The target was the ABC-type dipeptide transporter from Enterobacteriaceae.

Target sequence: MRRVRGADLAMIFQEPMTSLNPVFTIGEQIAESLRLHQGLGREEALRAAKRMLDQVRIPQAEEMLSRYPHQLSGGMRTRVMIAMALSCRPAGVDSR

Starting minibinder sequence: MDELEAIFSDPDVKKFFSKLGPEDREEVREVVELLLEFLNSNTSDDYIIKVVRFVLKEFAKEAGIDPSNPDFIKFKDKIIQFFEEIIRRKNQ

Co-folded model of the target and the binder:
Amino acid sequence: MRRVRGADLAMIFQEPMTSLNPVFTIGEQIAESLRLHQGLGREEALRAAKRMLDQVRIPQAEEMLSRYPHQLSGGMRTRVMIAMALSCRPAGVDSR
Amino acid sequence: MDELEAIFSDPDVKKFFSKLGPEDREEVREVVELLLEFLNSNTSDDYIIKVVRFVLKEFAKEAGIDPSNPDFIKFKDKIIQFFEEIIRRKNQ
């Protein structure tokens, strides 16, 4: 809902990180965030989503991509939220 | 790391931990440890602080704790200060 809407200006002035959306898989959400915030293409974003799950120590990250938030244990859910938050990092504003 | 154990011994941190079940206490420790690992990555220091703030807020909500709770706020501020101090020393 966020990519081509006028609400993008409001998001620039608000916290860009969001809670997990229960109606999308983990992979869909992280990949969309990577496309929106880091400018990756569709296939590239899916590969990056898997790598981000690996980085937060989720076992079987490939399988996790197809799960929904309600299918996660509390510990896995928190790790997925870290991956989601890191995916929101804007590509063009980090000078480090 | 000894600094990590020191922050978890802080009175404000321990007071917040008393509101958590054992599983949630273990999870928050692991989350902080994981976030510390990202300080050694190419992710900007300022962005990591934003991530820490966001993740702690979401953790509290999932644990059934109001993010406006004073014990949570003191805990959050202590953890943020801990990350800021580490970042400051790394940038010297």

All structures and mutation effects described here were computed, and none was measured experimentally.

Trial 1 combined F38Y in binder helix 3 with F54D in helix 4. Phe38 had rested against target Gln55, Val56 and Leu86, and Phe54 against target Met17, Thr18 and Ala85. The pair scored level with the starting sequence and was not kept. Tyr38 hydrogen-bonded to Gln55 and Asp54 to Thr18, but packing around Met17 diminished, so polar gains may have offset nonpolar losses.

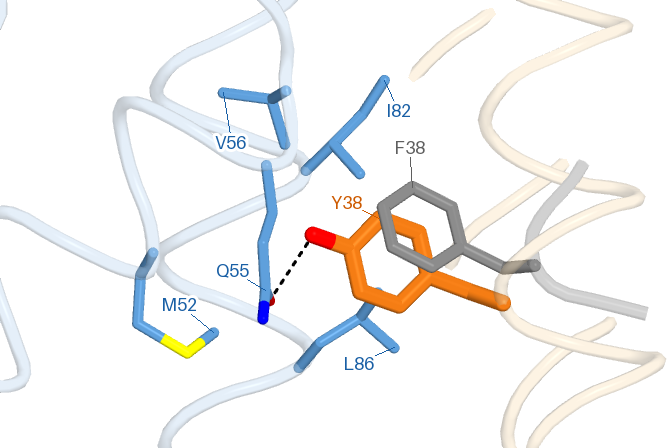
F38Y near target Gln55, Val56 and Leu86, with the old side chain gray, the new one orange and target residues blue. These views use one predicted model apiece and draw its polar contacts as dashes; the text follows the consensus of the predictions, so the two can differ.

Trial 2 introduced E30S and N91H. Glu30, in helix 3, had formed a salt bridge with target Arg79, while Asn91, in helix 5, only grazed target Arg96. Predicted binding was essentially unchanged, and neither mutation was retained. His91 made no lasting contact, but Ser30 hydrogen-bonded to Arg79, perhaps compensating for the lost charge pair.

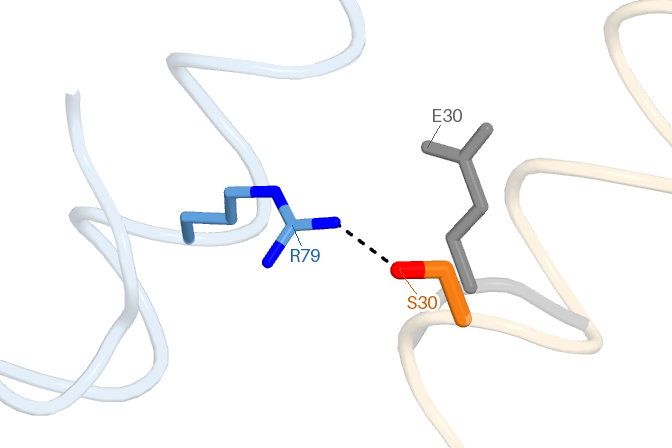
E30S beside target Arg79.

Trial 3 tested L34I in helix 3, where the leucine had touched target Val56 and Arg57. The mutation was predicted to strengthen binding, and this variant became the parent sequence. Ile34 kept both contacts and added target Arg79 and Ile82. Branching closer to the backbone probably fitted the same hydrophobic volume more snugly into this patch.

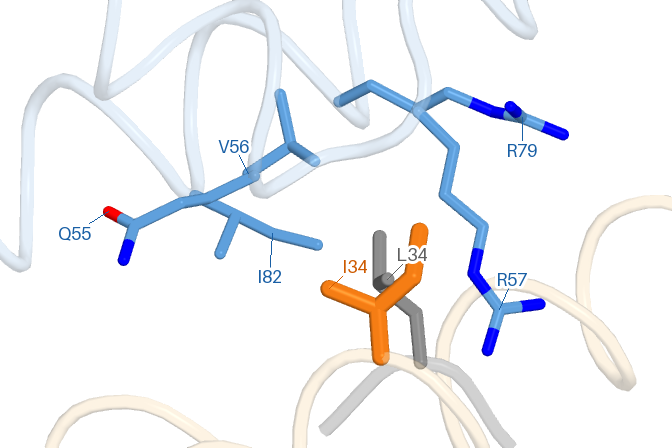
L34I among target Val56, Arg57, Arg79 and Ile82.

In trial 4, E37W replaced a helix 3 glutamate that paired with target Arg57. The variant scored about the same as the parent sequence and was set aside. Trp37 lay against target Gln55, apparently an even exchange of a salt bridge for packing.

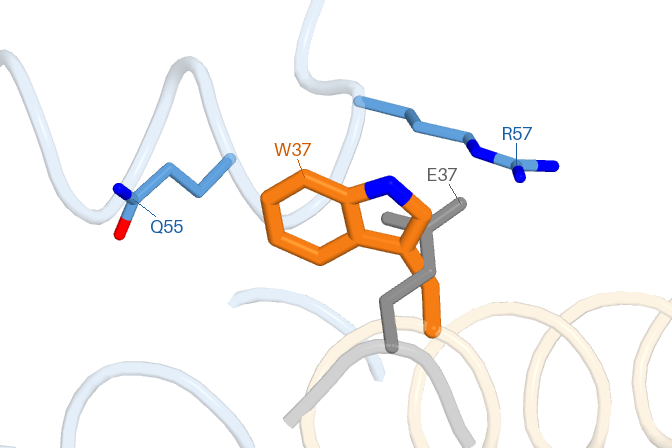
E37W with target Gln55 and Arg57.

Trial 5 made E33R and E37M, replacing helix 3 glutamates that both formed salt bridges with target Arg57. Expected binding hardly moved, so the parent sequence stood. The new side chains made only glancing contacts, and binder Glu30 lost its bridge to target Arg79. These charge pairs may have contributed little, as is common where water competes for them.

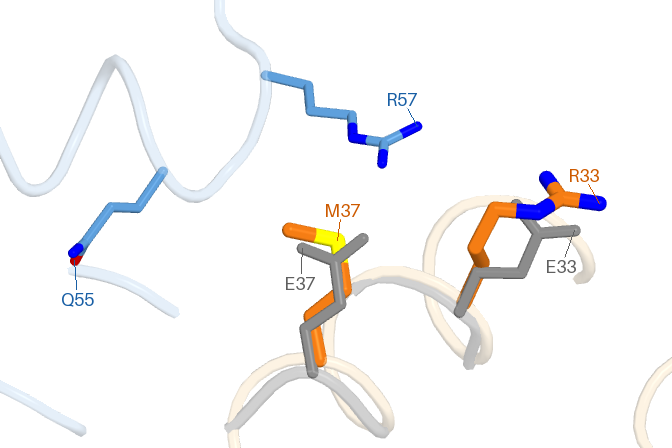
E33R and E37M near target Gln55 and Arg57.

Trial 6 tested F54L, at a ring that lay against target Met17. It scored on a par with the parent sequence and was not adopted. Leu54 met target Met81 instead, while binder Tyr47 and Val51 lost contact with Met17. As in trial 1, an aromatic ring seemed dispensable here.

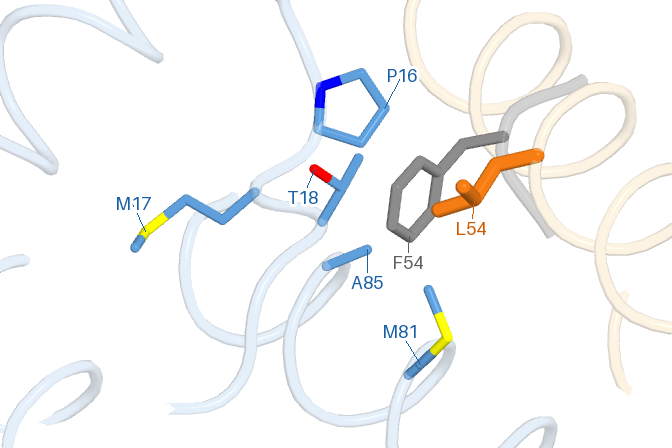
F54L near target Met17, Thr18, Met81 and Ala85.

Trial 7 paired I7A in helix 1 with V31A in helix 3. Ile7 had no persistent target contact, whereas Val31 touched target Ile82. The variant scored above the parent sequence and replaced it. Ala7 stayed off the interface and Ala31 only brushed target Thr78 and Ile82, but binder Glu27 gained packing and a hydrogen bond with Thr78. Helix 3 may have settled differently, though neither mutation could be credited alone.

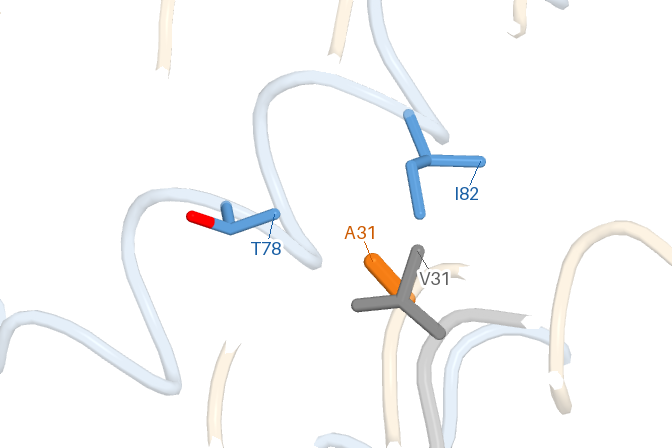
V31A beside target Thr78 and Ile82.

Trial 8 combined I34G and K50N. Ile34 had contacted target Val56, Arg57, Arg79 and Ile82, and Lys50, in helix 4, had skimmed target Met17. The result was expected to be a much weaker binder and was discarded. Gly34 retained only a faint contact with Ile82, while Asn50 remained marginal. Lost packing and glycine's poor helix propensity were the likely causes, although I34G was not tested separately.

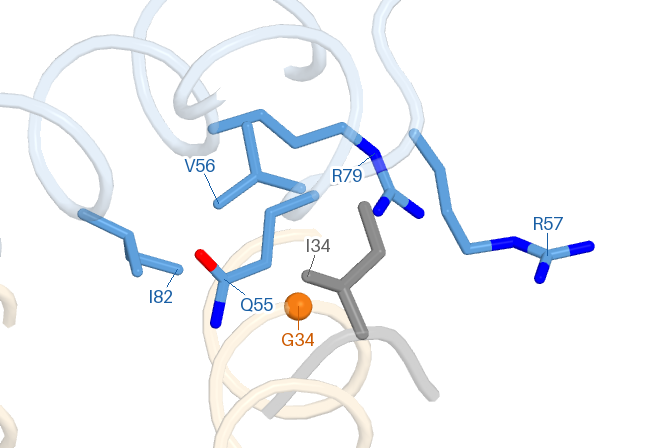
I34G among target Val56, Arg57, Arg79 and Ile82.

In trial 9, N42V altered a binder loop residue in slight contact with target Arg96. No appreciable change in binding was predicted, and it was not kept. Val42 grazed target Arg89 and Ser95. Binder Thr43 lost its hydrogen bond to Arg89, possibly balanced by binder Val51 reaching target Leu86.

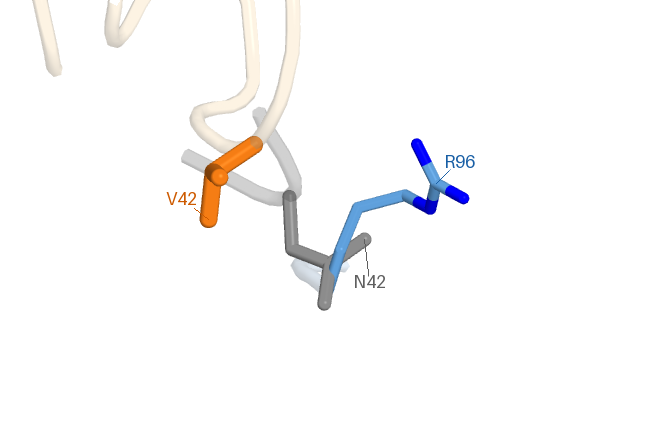
N42V near target Arg96.

Trial 10 made L35M in helix 3 and V55F in helix 4, both at residues resting on target Ile82. The pair scored below the parent sequence and was dropped. Phe55 contacted target Thr78 and Ile82, but Met35 scarcely reached Ile82 and binder Ile34 lost it. The bulky ring may have crowded its neighbors, or methionine may have fitted less well.

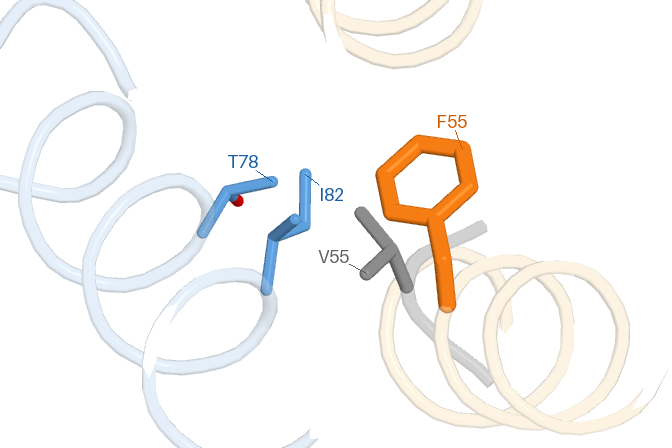
V55F beside target Thr78 and Ile82.

Trial 11 introduced A31L and F54W. Ala31 had lightly touched target Thr78 and Ile82, and Phe54 had covered target Met17, Thr18 and Ala85. Predicted binding stayed about the same, leaving the parent sequence in place. The binder shifted, with Trp54 against target Met81 and Leu31 still making only slight contacts. Repositioning may have accommodated the added bulk, so position 31 did not clearly require a small residue.

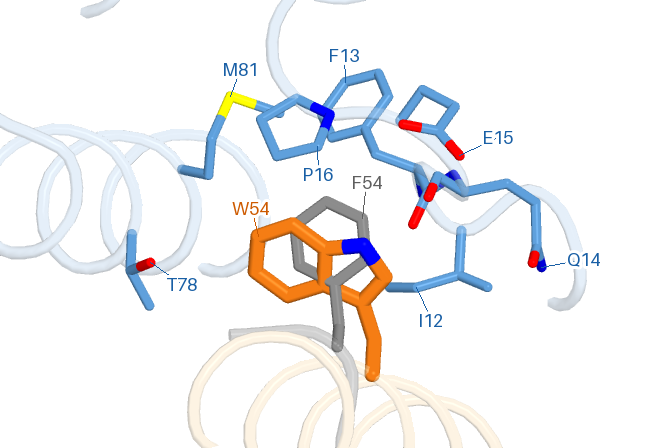
F54W near target Phe13, Pro16, Thr78 and Met81.

Trial 12 combined E27L and K50E. Glu27, in helix 3, had lain against target Gly74, Gly75 and Thr78, hydrogen-bonding to the threonine, while Lys50 just reached target Met17. The mutations were predicted to weaken binding and were rejected. Leu27 kept only Gly74, Glu50 met target Phe13, and binder Glu58 lost its hydrogen bond to target Ser19. The missing hydrogen bonds plausibly explained the decline.

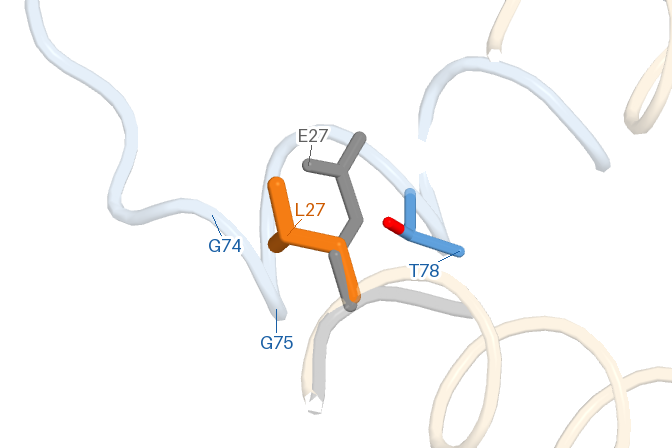
E27L near target Gly74, Gly75 and Thr78, with the old binder superimposed on the new pose.

Trial 13 made V55I and I65V. Val55 had touched target Ile82, while the loop residue Ile65 had no consistent target partner. This variant was expected to be a stronger binder and became the parent sequence. Ile55 spanned target Met81 and Ile82, binder Glu33 gained packing against target Arg57, and Val65 remained uninvolved. A modest extension at position 55 probably filled space without phenylalanine's bulk, although I65V could also have contributed.

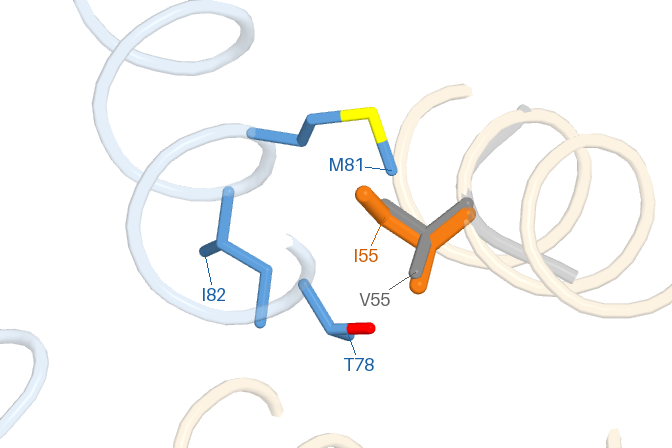
V55I with target Thr78, Met81 and Ile82.

In trial 14, E30I and L35Y replaced the glutamate paired with target Arg79 and the leucine against target Ile82. The variant scored far below the parent sequence and was discarded. Ile30 only grazed target Arg57 and Arg79, Tyr35 still met Ile82, and binder Glu27 exchanged target Thr78 for a salt bridge with Arg79. Unlike serine, isoleucine offered Arg79 no polar partner, and tyrosine may have been too large. Either could have been responsible.

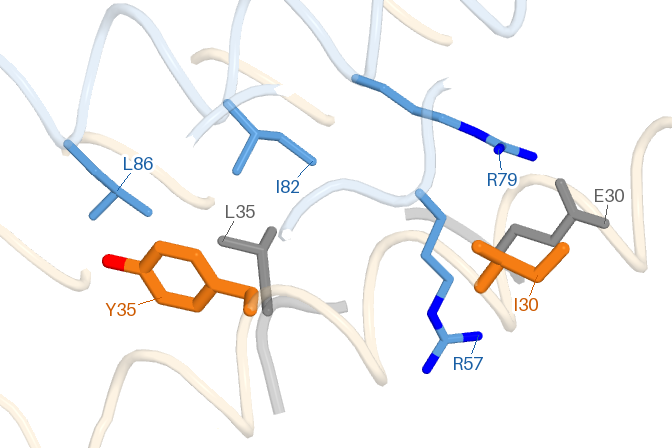
E30I and L35Y near target Arg57, Arg79, Ile82 and Leu86.

Trial 15 paired E33Q with F59L. Glu33 had packed and formed a salt bridge with target Arg57, while Phe59, in helix 4, had no stable target contact. Weaker binding was predicted, and the parent sequence was retained. Gln33 disengaged, Leu59 brushed target Thr78 and Met81, and binder Ile34 lost Arg57. Since replacing Glu33 was tolerated in trial 5, the lost bridge alone seemed an unlikely explanation.

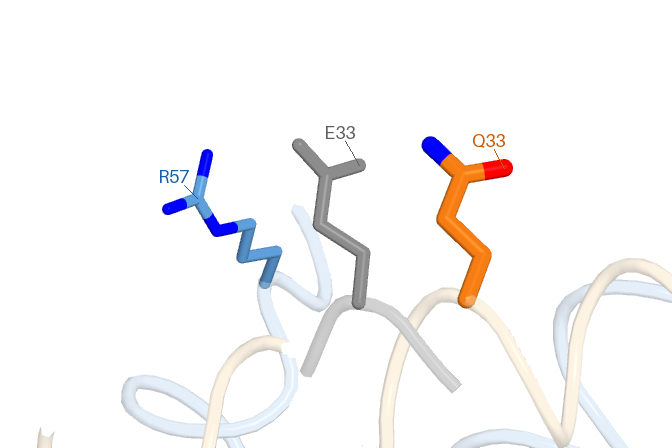
E33Q beside target Arg57.

Trial 16 tested F59L alone, again replacing a ring with no regular target partner. It scored below the parent sequence and was not kept. Leu59 contacted target Thr78, while binder Glu27 lost its packing and hydrogen bond there. Phe59 may have supported the binding helices from within, and its loss could have accounted for the preceding result.

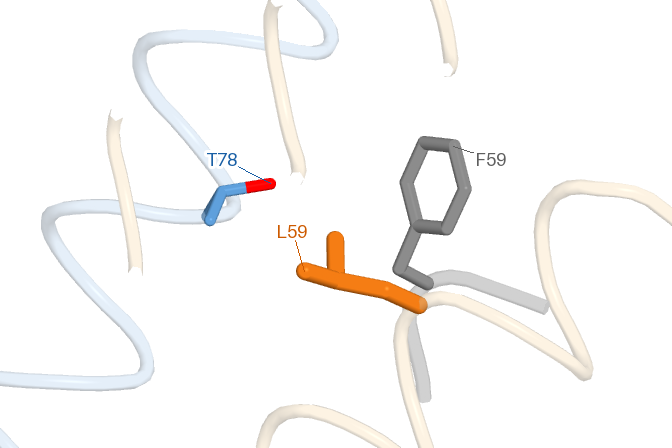
F59L beside target Thr78.

The best design came from trial 13, carried I7A, V31A, L34I, V55I and I65V, and scored far above the starting sequence, with a confidently modelled interface.

Final sequence: MDELEAAFSDPDVKKFFSKLGPEDREEVREAVEILLEFLNSNTSDDYIIKVVRFILKEFAKEAGVDPSNPDFIKFKDKIIQFFEEIIRRKNQ

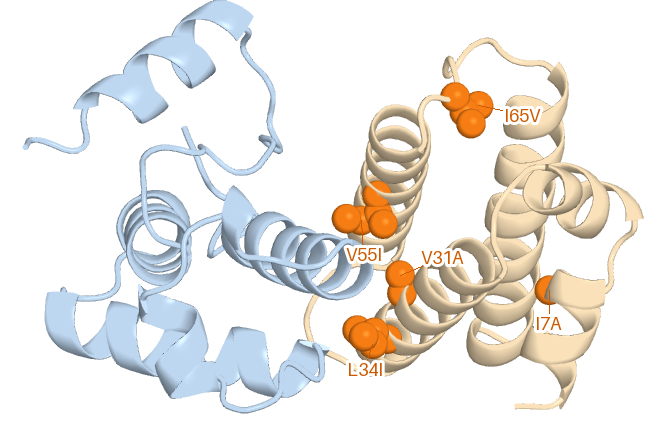
The final complex, with the target pale blue, the binder pale orange and side chains differing from the start as orange spheres.

Overall, the predictions favored medium-sized aliphatic side chains around target Val56, Met81 and Ile82: isoleucine at binder position 34, the only gain isolated to one mutation, along with leucine at 35 and isoleucine at 55. They also favored binder Glu27 hydrogen-bonding to target Thr78, phenylalanine at 59 and, less certainly, a polar residue at 30 facing target Arg79. Binder Phe38 covered target Val56 and Leu86, while binder Thr43, Tyr47, Val51, Glu58 and Glu62 made further contacts but were never varied. Binder positions 37, 42 and 54 tolerated substitution without benefit. The predictions argued against F59L and, on evidence from paired mutations only, against glycine at 34, aromatic bulk at 35 or 55, and nonpolar residues at 27 or 30.